User: The target is glutaredoxin from a Gammaproteobacteria bacterium.

Target sequence: MSRFPSRRALIDLMSRFVLFQDPWCPFCSRVTRFLDSNQYSLPMRNVAQDHDAYRELVEGGGRGTVPCLRIQQEDGSYRWLYESIDIINFLKVELAS

Starting nanobody, numbered sequentially: QVQLVESGGGLVQAGDSLTLSCAASGRTSSIHPAGWFRQHPGKEREFVASIYVFNGGTYYADSVKGRFTISRDDVKNMVYLQMNSLKPEDTAVYYCAALEASRGRDSYVLKWYWGQGTQVTVSS

All structures, and all verdicts on whether binding rises, falls or holds, are computed rather than measured.

Does R103Y/L110F/K111R strengthen the binder's hold on the target?

Reply: No, predicted binding gets much weaker. In the starting CDR3 loop, R103 rests on target F27, L110 touches target V66 and makes backbone hydrogen bonds, and K111 grazes target Y54. The mutant cannot be placed reliably, so contacts cannot explain the loss.

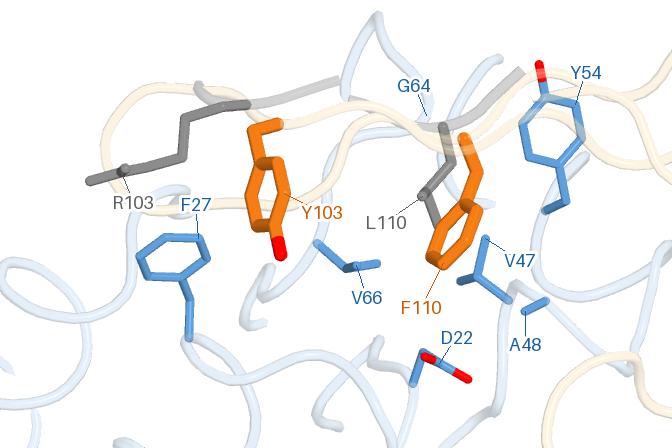
L110F and R103Y (old side chains gray, new orange) are shown with target F27, Y54 and V66 (blue). Only one of the repeated predictions is pictured each time, with dashes for its possible hydrogen bonds; the discussion ignores those that don't recur across predictions.

User: Does L99A/V109I impair binding?

Reply: Yes, modelled binding is severely impaired. In CDR3, I109 gains contact with target T65, but A99 no longer reaches target A48, and binder W112 leaves target H51. The lost packing may outweigh the gain.

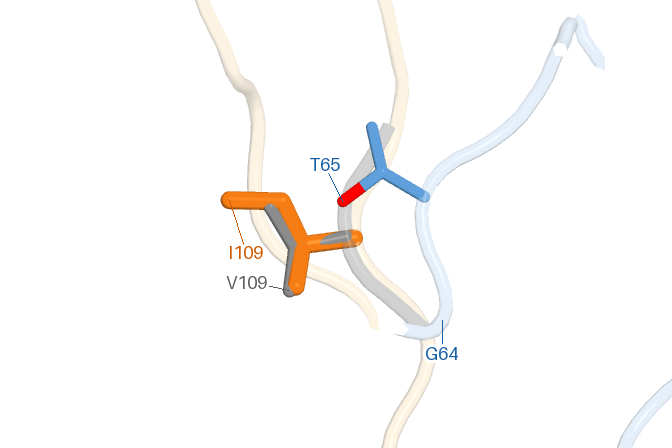
V109I is shown beside target G64 and T65.

User: Explain briefly how Y52Q/D106G/Y108S changes binding.

Reply: It sharply erodes predicted binding. Originally, Y52 in CDR2 hydrogen-bonds to target D22, while in CDR3, D106 forms a salt bridge with target R30 and Y108 covers target C25, P26 and F27. Losing any of these side chains could matter, but the mutant has no dependable pose to inspect.

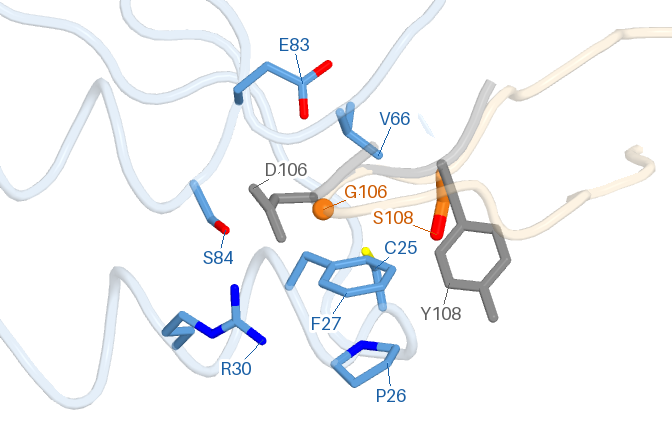
D106G and Y108S are shown with target C25, P26, F27 and R30.

User: Does N55D/S107N/L110I strengthen binding?

Reply: No, it is expected to be far weaker. In CDR3, N107 and I110 keep the earlier hydrogen bonds and find new packing, although I110 leaves target V66. In CDR2, both residue 55 and Y59 lose touch with target W24, which may be the greater cost.

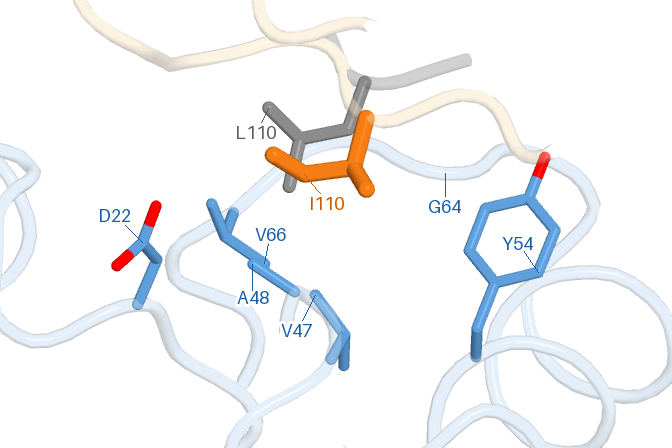
L110I is shown among target V47, Y54, G64 and V66.

User: Does Y52I/K111E/W112Y impair binding?

Reply: Yes, heavily, by prediction. Binder I52 still touches target W24 but has no hydroxyl for target D22. Binder Y112 loses the tryptophan's hydrogen bond to the target V47 backbone and its contact with target H51. Binder residue 111 stays peripheral, so the aromatic replacements are the likelier culprits.

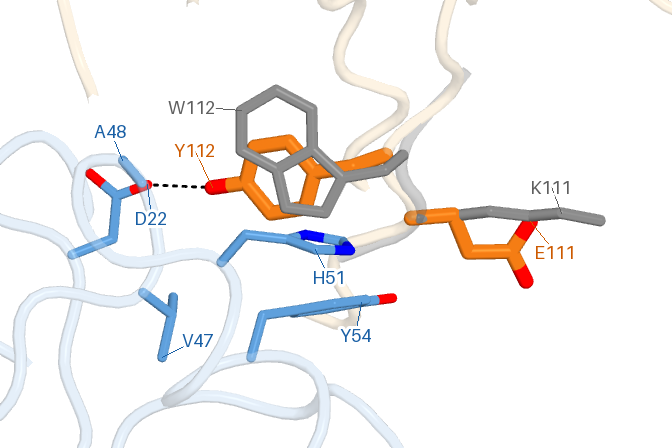
W112Y and K111E are shown with target V47, A48, H51 and Y54.

User: How does Y52W/S107G/Y108P change binding?

Reply: It greatly erodes computed binding, and no trustworthy pose emerges. Glycine removes the binder hydroxyl that bonds to target E83. Proline lacks both the aromatic ring and the backbone NH of binder Y108, so it might disrupt packing and the backbone pairing with target V66. The share due to Y52W is unclear.

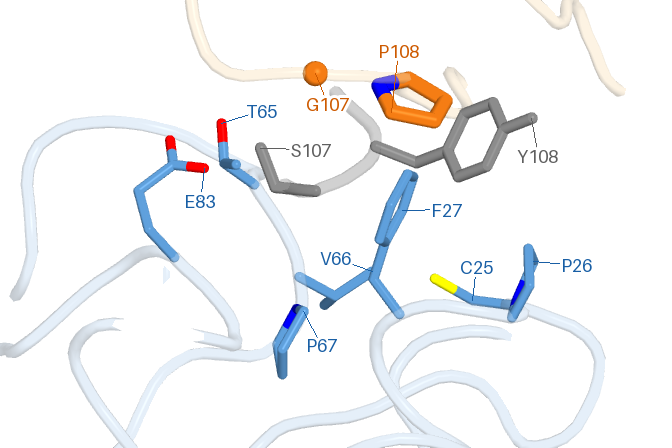
Y108P and S107G are laid onto the earlier design's pose, near target F27, V66 and E83.

User: Does A34M/F54I tighten the binder's hold?

Reply: Yes, it strengthens predicted binding, and this mutant becomes the working design. In CDR2, I54 settles against target W24, where F54 had no stable contact. Binder A101 and Y108 also reach that ring, while N55 and Y59 let go. Rearranged nonpolar packing may help, though M34 in CDR1 could contribute without touching the target.

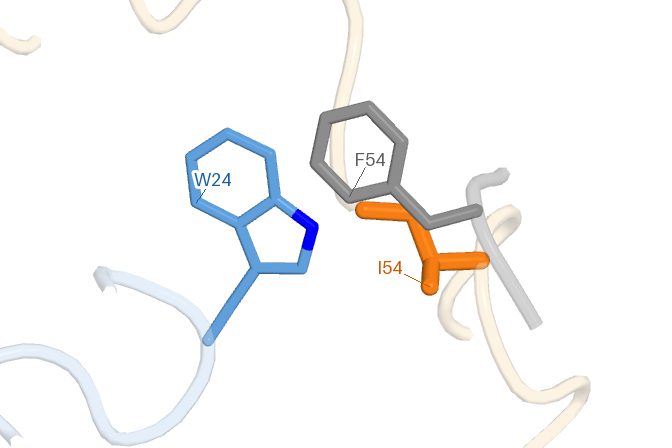
F54I is shown beside target W24.

User: Does V109I alone impair binding?

Reply: No, modelled binding is left intact, and the working design keeps valine. Either side chain only brushes target G64 and T65. This points to L99A as the trouble in L99A/V109I, although the background differs.

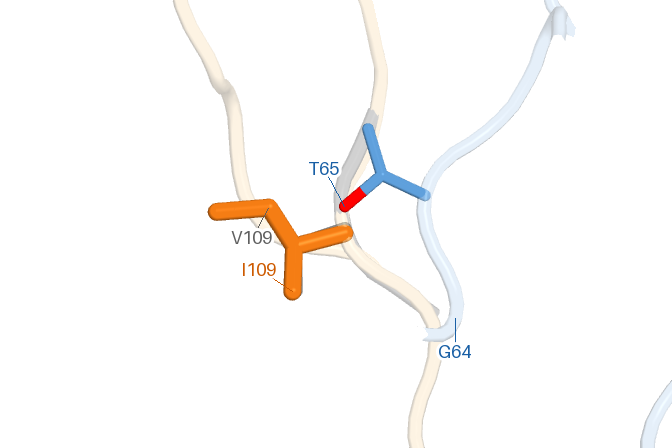
V109I is shown with target G64 and T65.

User: Explain what S102H/D106G/V109I does.

Reply: It erodes predicted binding. Binder G106 keeps the backbone hydrogen bonds to target E83 and S84, but loses the salt bridge to target R30 and packing against F27 and I85, a plausible cause. CDR3 residue 102 makes no lasting contact in either form.

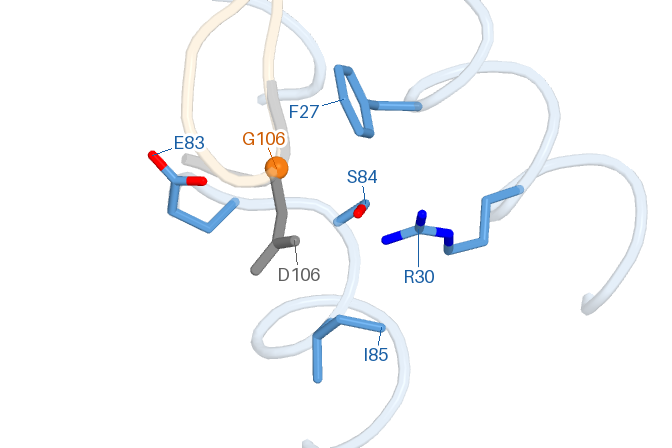
D106G is shown with target F27, R30, E83, S84 and I85.

User: Does R105S/D106E strengthen binding?

Reply: No, computed binding gets much weaker. Binder E106 still pairs with target R30 but leaves F27, while binder S105 gives up arginine's salt bridge to target D86. Binder S107 also loses its bond to target E83. Either the missing positive charge or the longer acid could be responsible.

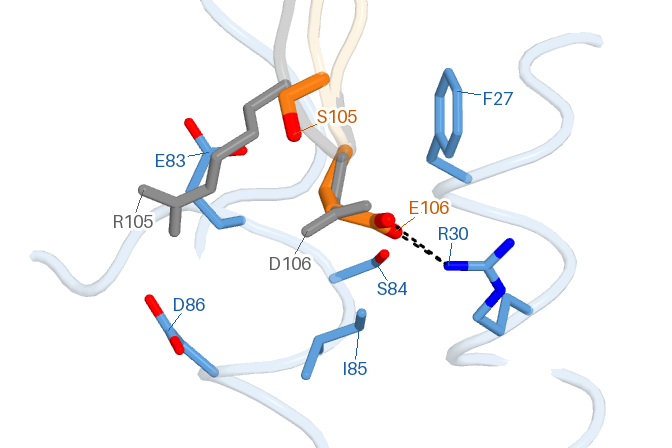
D106E and R105S are shown with target R30, E83 and D86.

User: Does D106G/V109I impair binding?

Reply: Yes, the predicted loss is large. The salt bridge to target R30 disappears again, along with nearby packing. Since V109I alone is neutral, D106G appears responsible. The contacts do not clearly explain why the version with S102H suffers less.

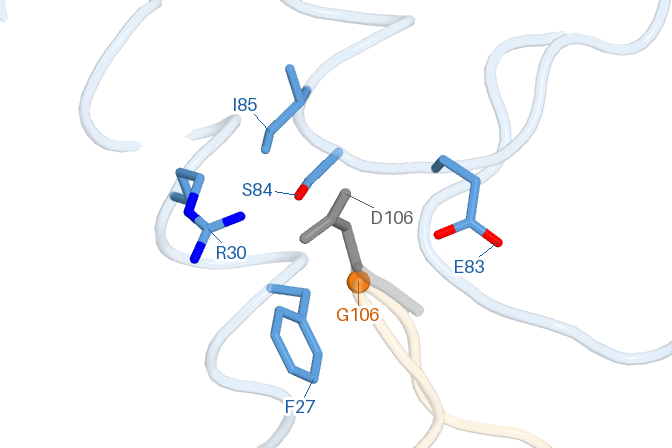
D106G is shown near target F27, R30 and I85.

User: What does S29F/V109I do to binding?

Reply: It leaves expected binding about as it is, and neither replacement is kept. Residue 29 in CDR1 has no settled target contact as serine or phenylalanine, and binder I109 again only skims target G64 and T65.

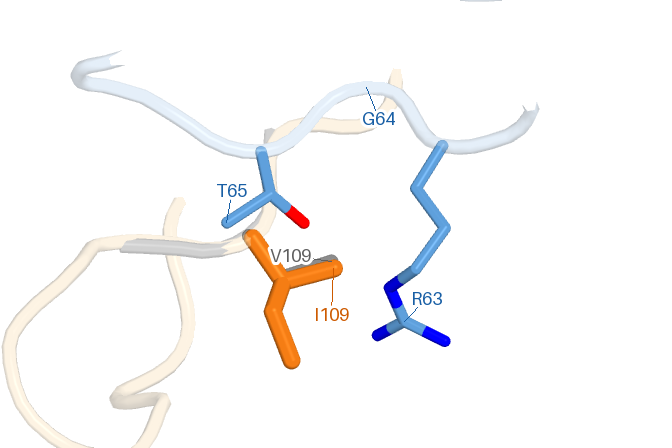
V109I is shown alongside target R63, G64 and T65.

User: Does H32Y/I54F/V109D strengthen the hold?

Reply: Yes, modelled binding is stronger, making this the working design. In CDR1, where H32 leaned on target W24, Y32 hydrogen-bonds to target D22. Binder D109 turns a glancing contact into a hydrogen bond with target T65. The restored F54 loses isoleucine's contact with target W24, but binder Y59 returns there. The added hydrogen bonds may explain the gain, though no replacement is isolated.

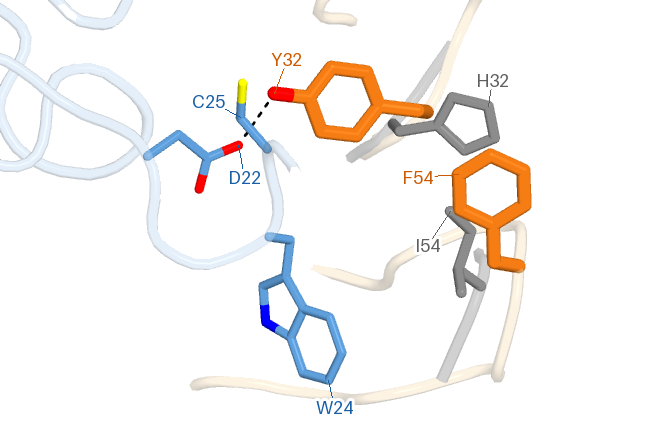
H32Y and I54F are shown with target D22, W24 and C25.

User: Does G57S impair binding?

Reply: No, it improves predicted binding and joins the working design. Glycine at this CDR2 position makes no steady contact, whereas serine reaches target W24, and binder Y52 adds packing against target D22. A small side chain seems to fill spare room beside the tryptophan.

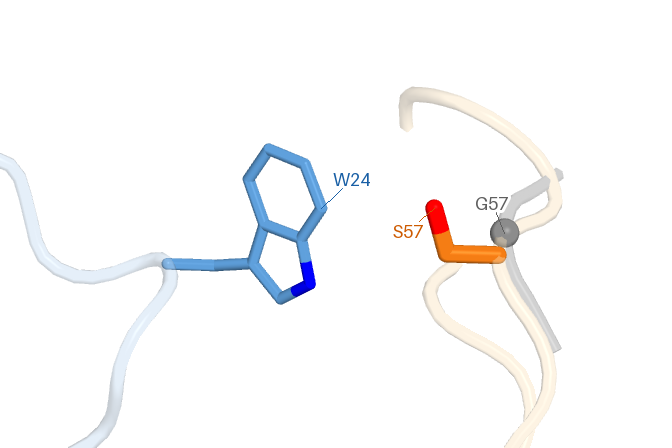
G57S is shown next to target W24.

User: Explain briefly how D109N changes binding.

Reply: Computed binding stays roughly the same, so the working design keeps D109. Both side chains hydrogen-bond to target T65, suggesting that this contact needs a polar partner but no charge.

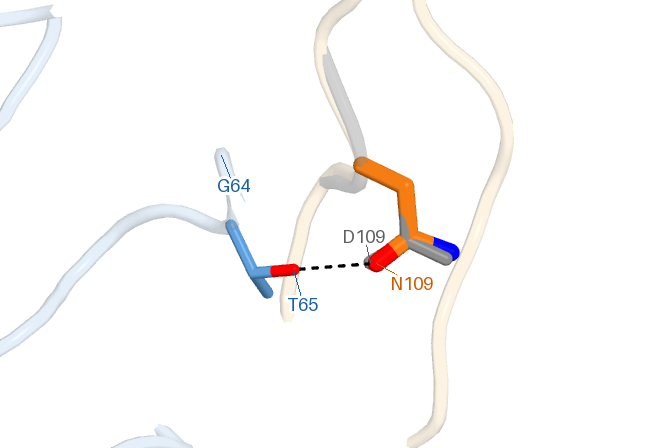
D109N is shown with target G64 and T65.

User: Does Y52W strengthen binding?

Reply: No, predicted binding gets far weaker. Binder W52 touches target W24 and A48 but loses tyrosine's hydrogen bond to target D22. Its bulk apparently disturbs its neighbours too: binder S57 leaves target W24, and binder Y59 and Y32 lose hydrogen bonds to target W24 and the C25 backbone, respectively.

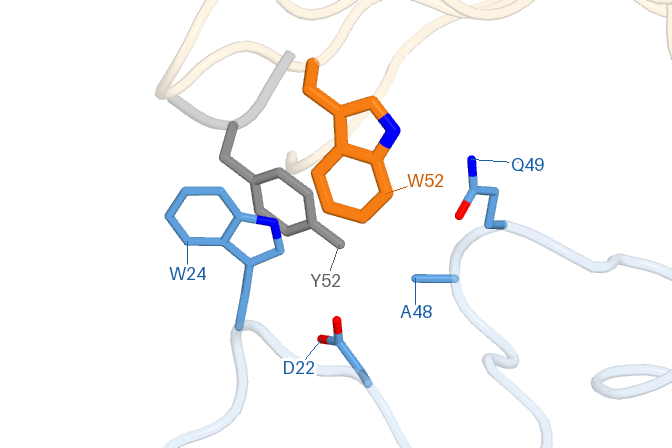
Y52W is shown among target D22, W24, A48 and Q49.

User: Which design is best overall?

Reply: The one carrying H32Y/A34M/G57S/V109D, which has a confidently modelled interface and is predicted to bind far better than the start.

Its sequence: QVQLVESGGGLVQAGDSLTLSCAASGRTSSIYPMGWFRQHPGKEREFVASIYVFNGSTYYADSVKGRFTISRDDVKNMVYLQMNSLKPEDTAVYYCAALEASRGRDSYDLKWYWGQGTQVTVSS

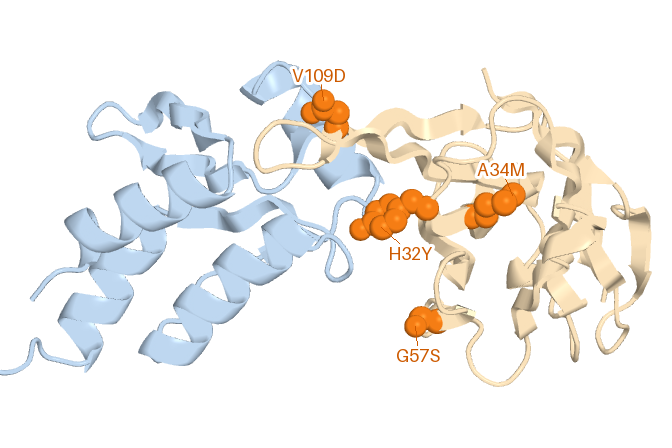
The final complex shows the target in pale blue and the binder in pale orange, with side chains that differ from the start as orange spheres.

User: What does this target want from a binder?

Reply: Around target D22 and W24, the predictions favor side chains that combine packing with hydrogen bonding: tyrosines at binder positions 32, 52 and 59, and a small serine at 57. Single replacements support Y52 and S57 most directly.

In CDR3, they favor aspartate at 106 facing target R30, and either aspartate or asparagine at 109 facing target T65. With less certainty, because the evidence comes from combined replacements, they favor keeping binder R105 and S107 against the acidic target D86 and E83, the aromatic Y108 over target C25 to F27, and the hydrophobic L99 and W112 around target A48. Binder Y108 and L110 also pair backbone to backbone with target V66 and G64.

The predictions argue against tryptophan at binder position 52, glycine at 106 and probably alanine at 99, while extra nonpolar bulk at 29 or 109 brings no apparent benefit. They favor preserving the established CDR3 contacts and adding modest new ones at their edges and around target W24.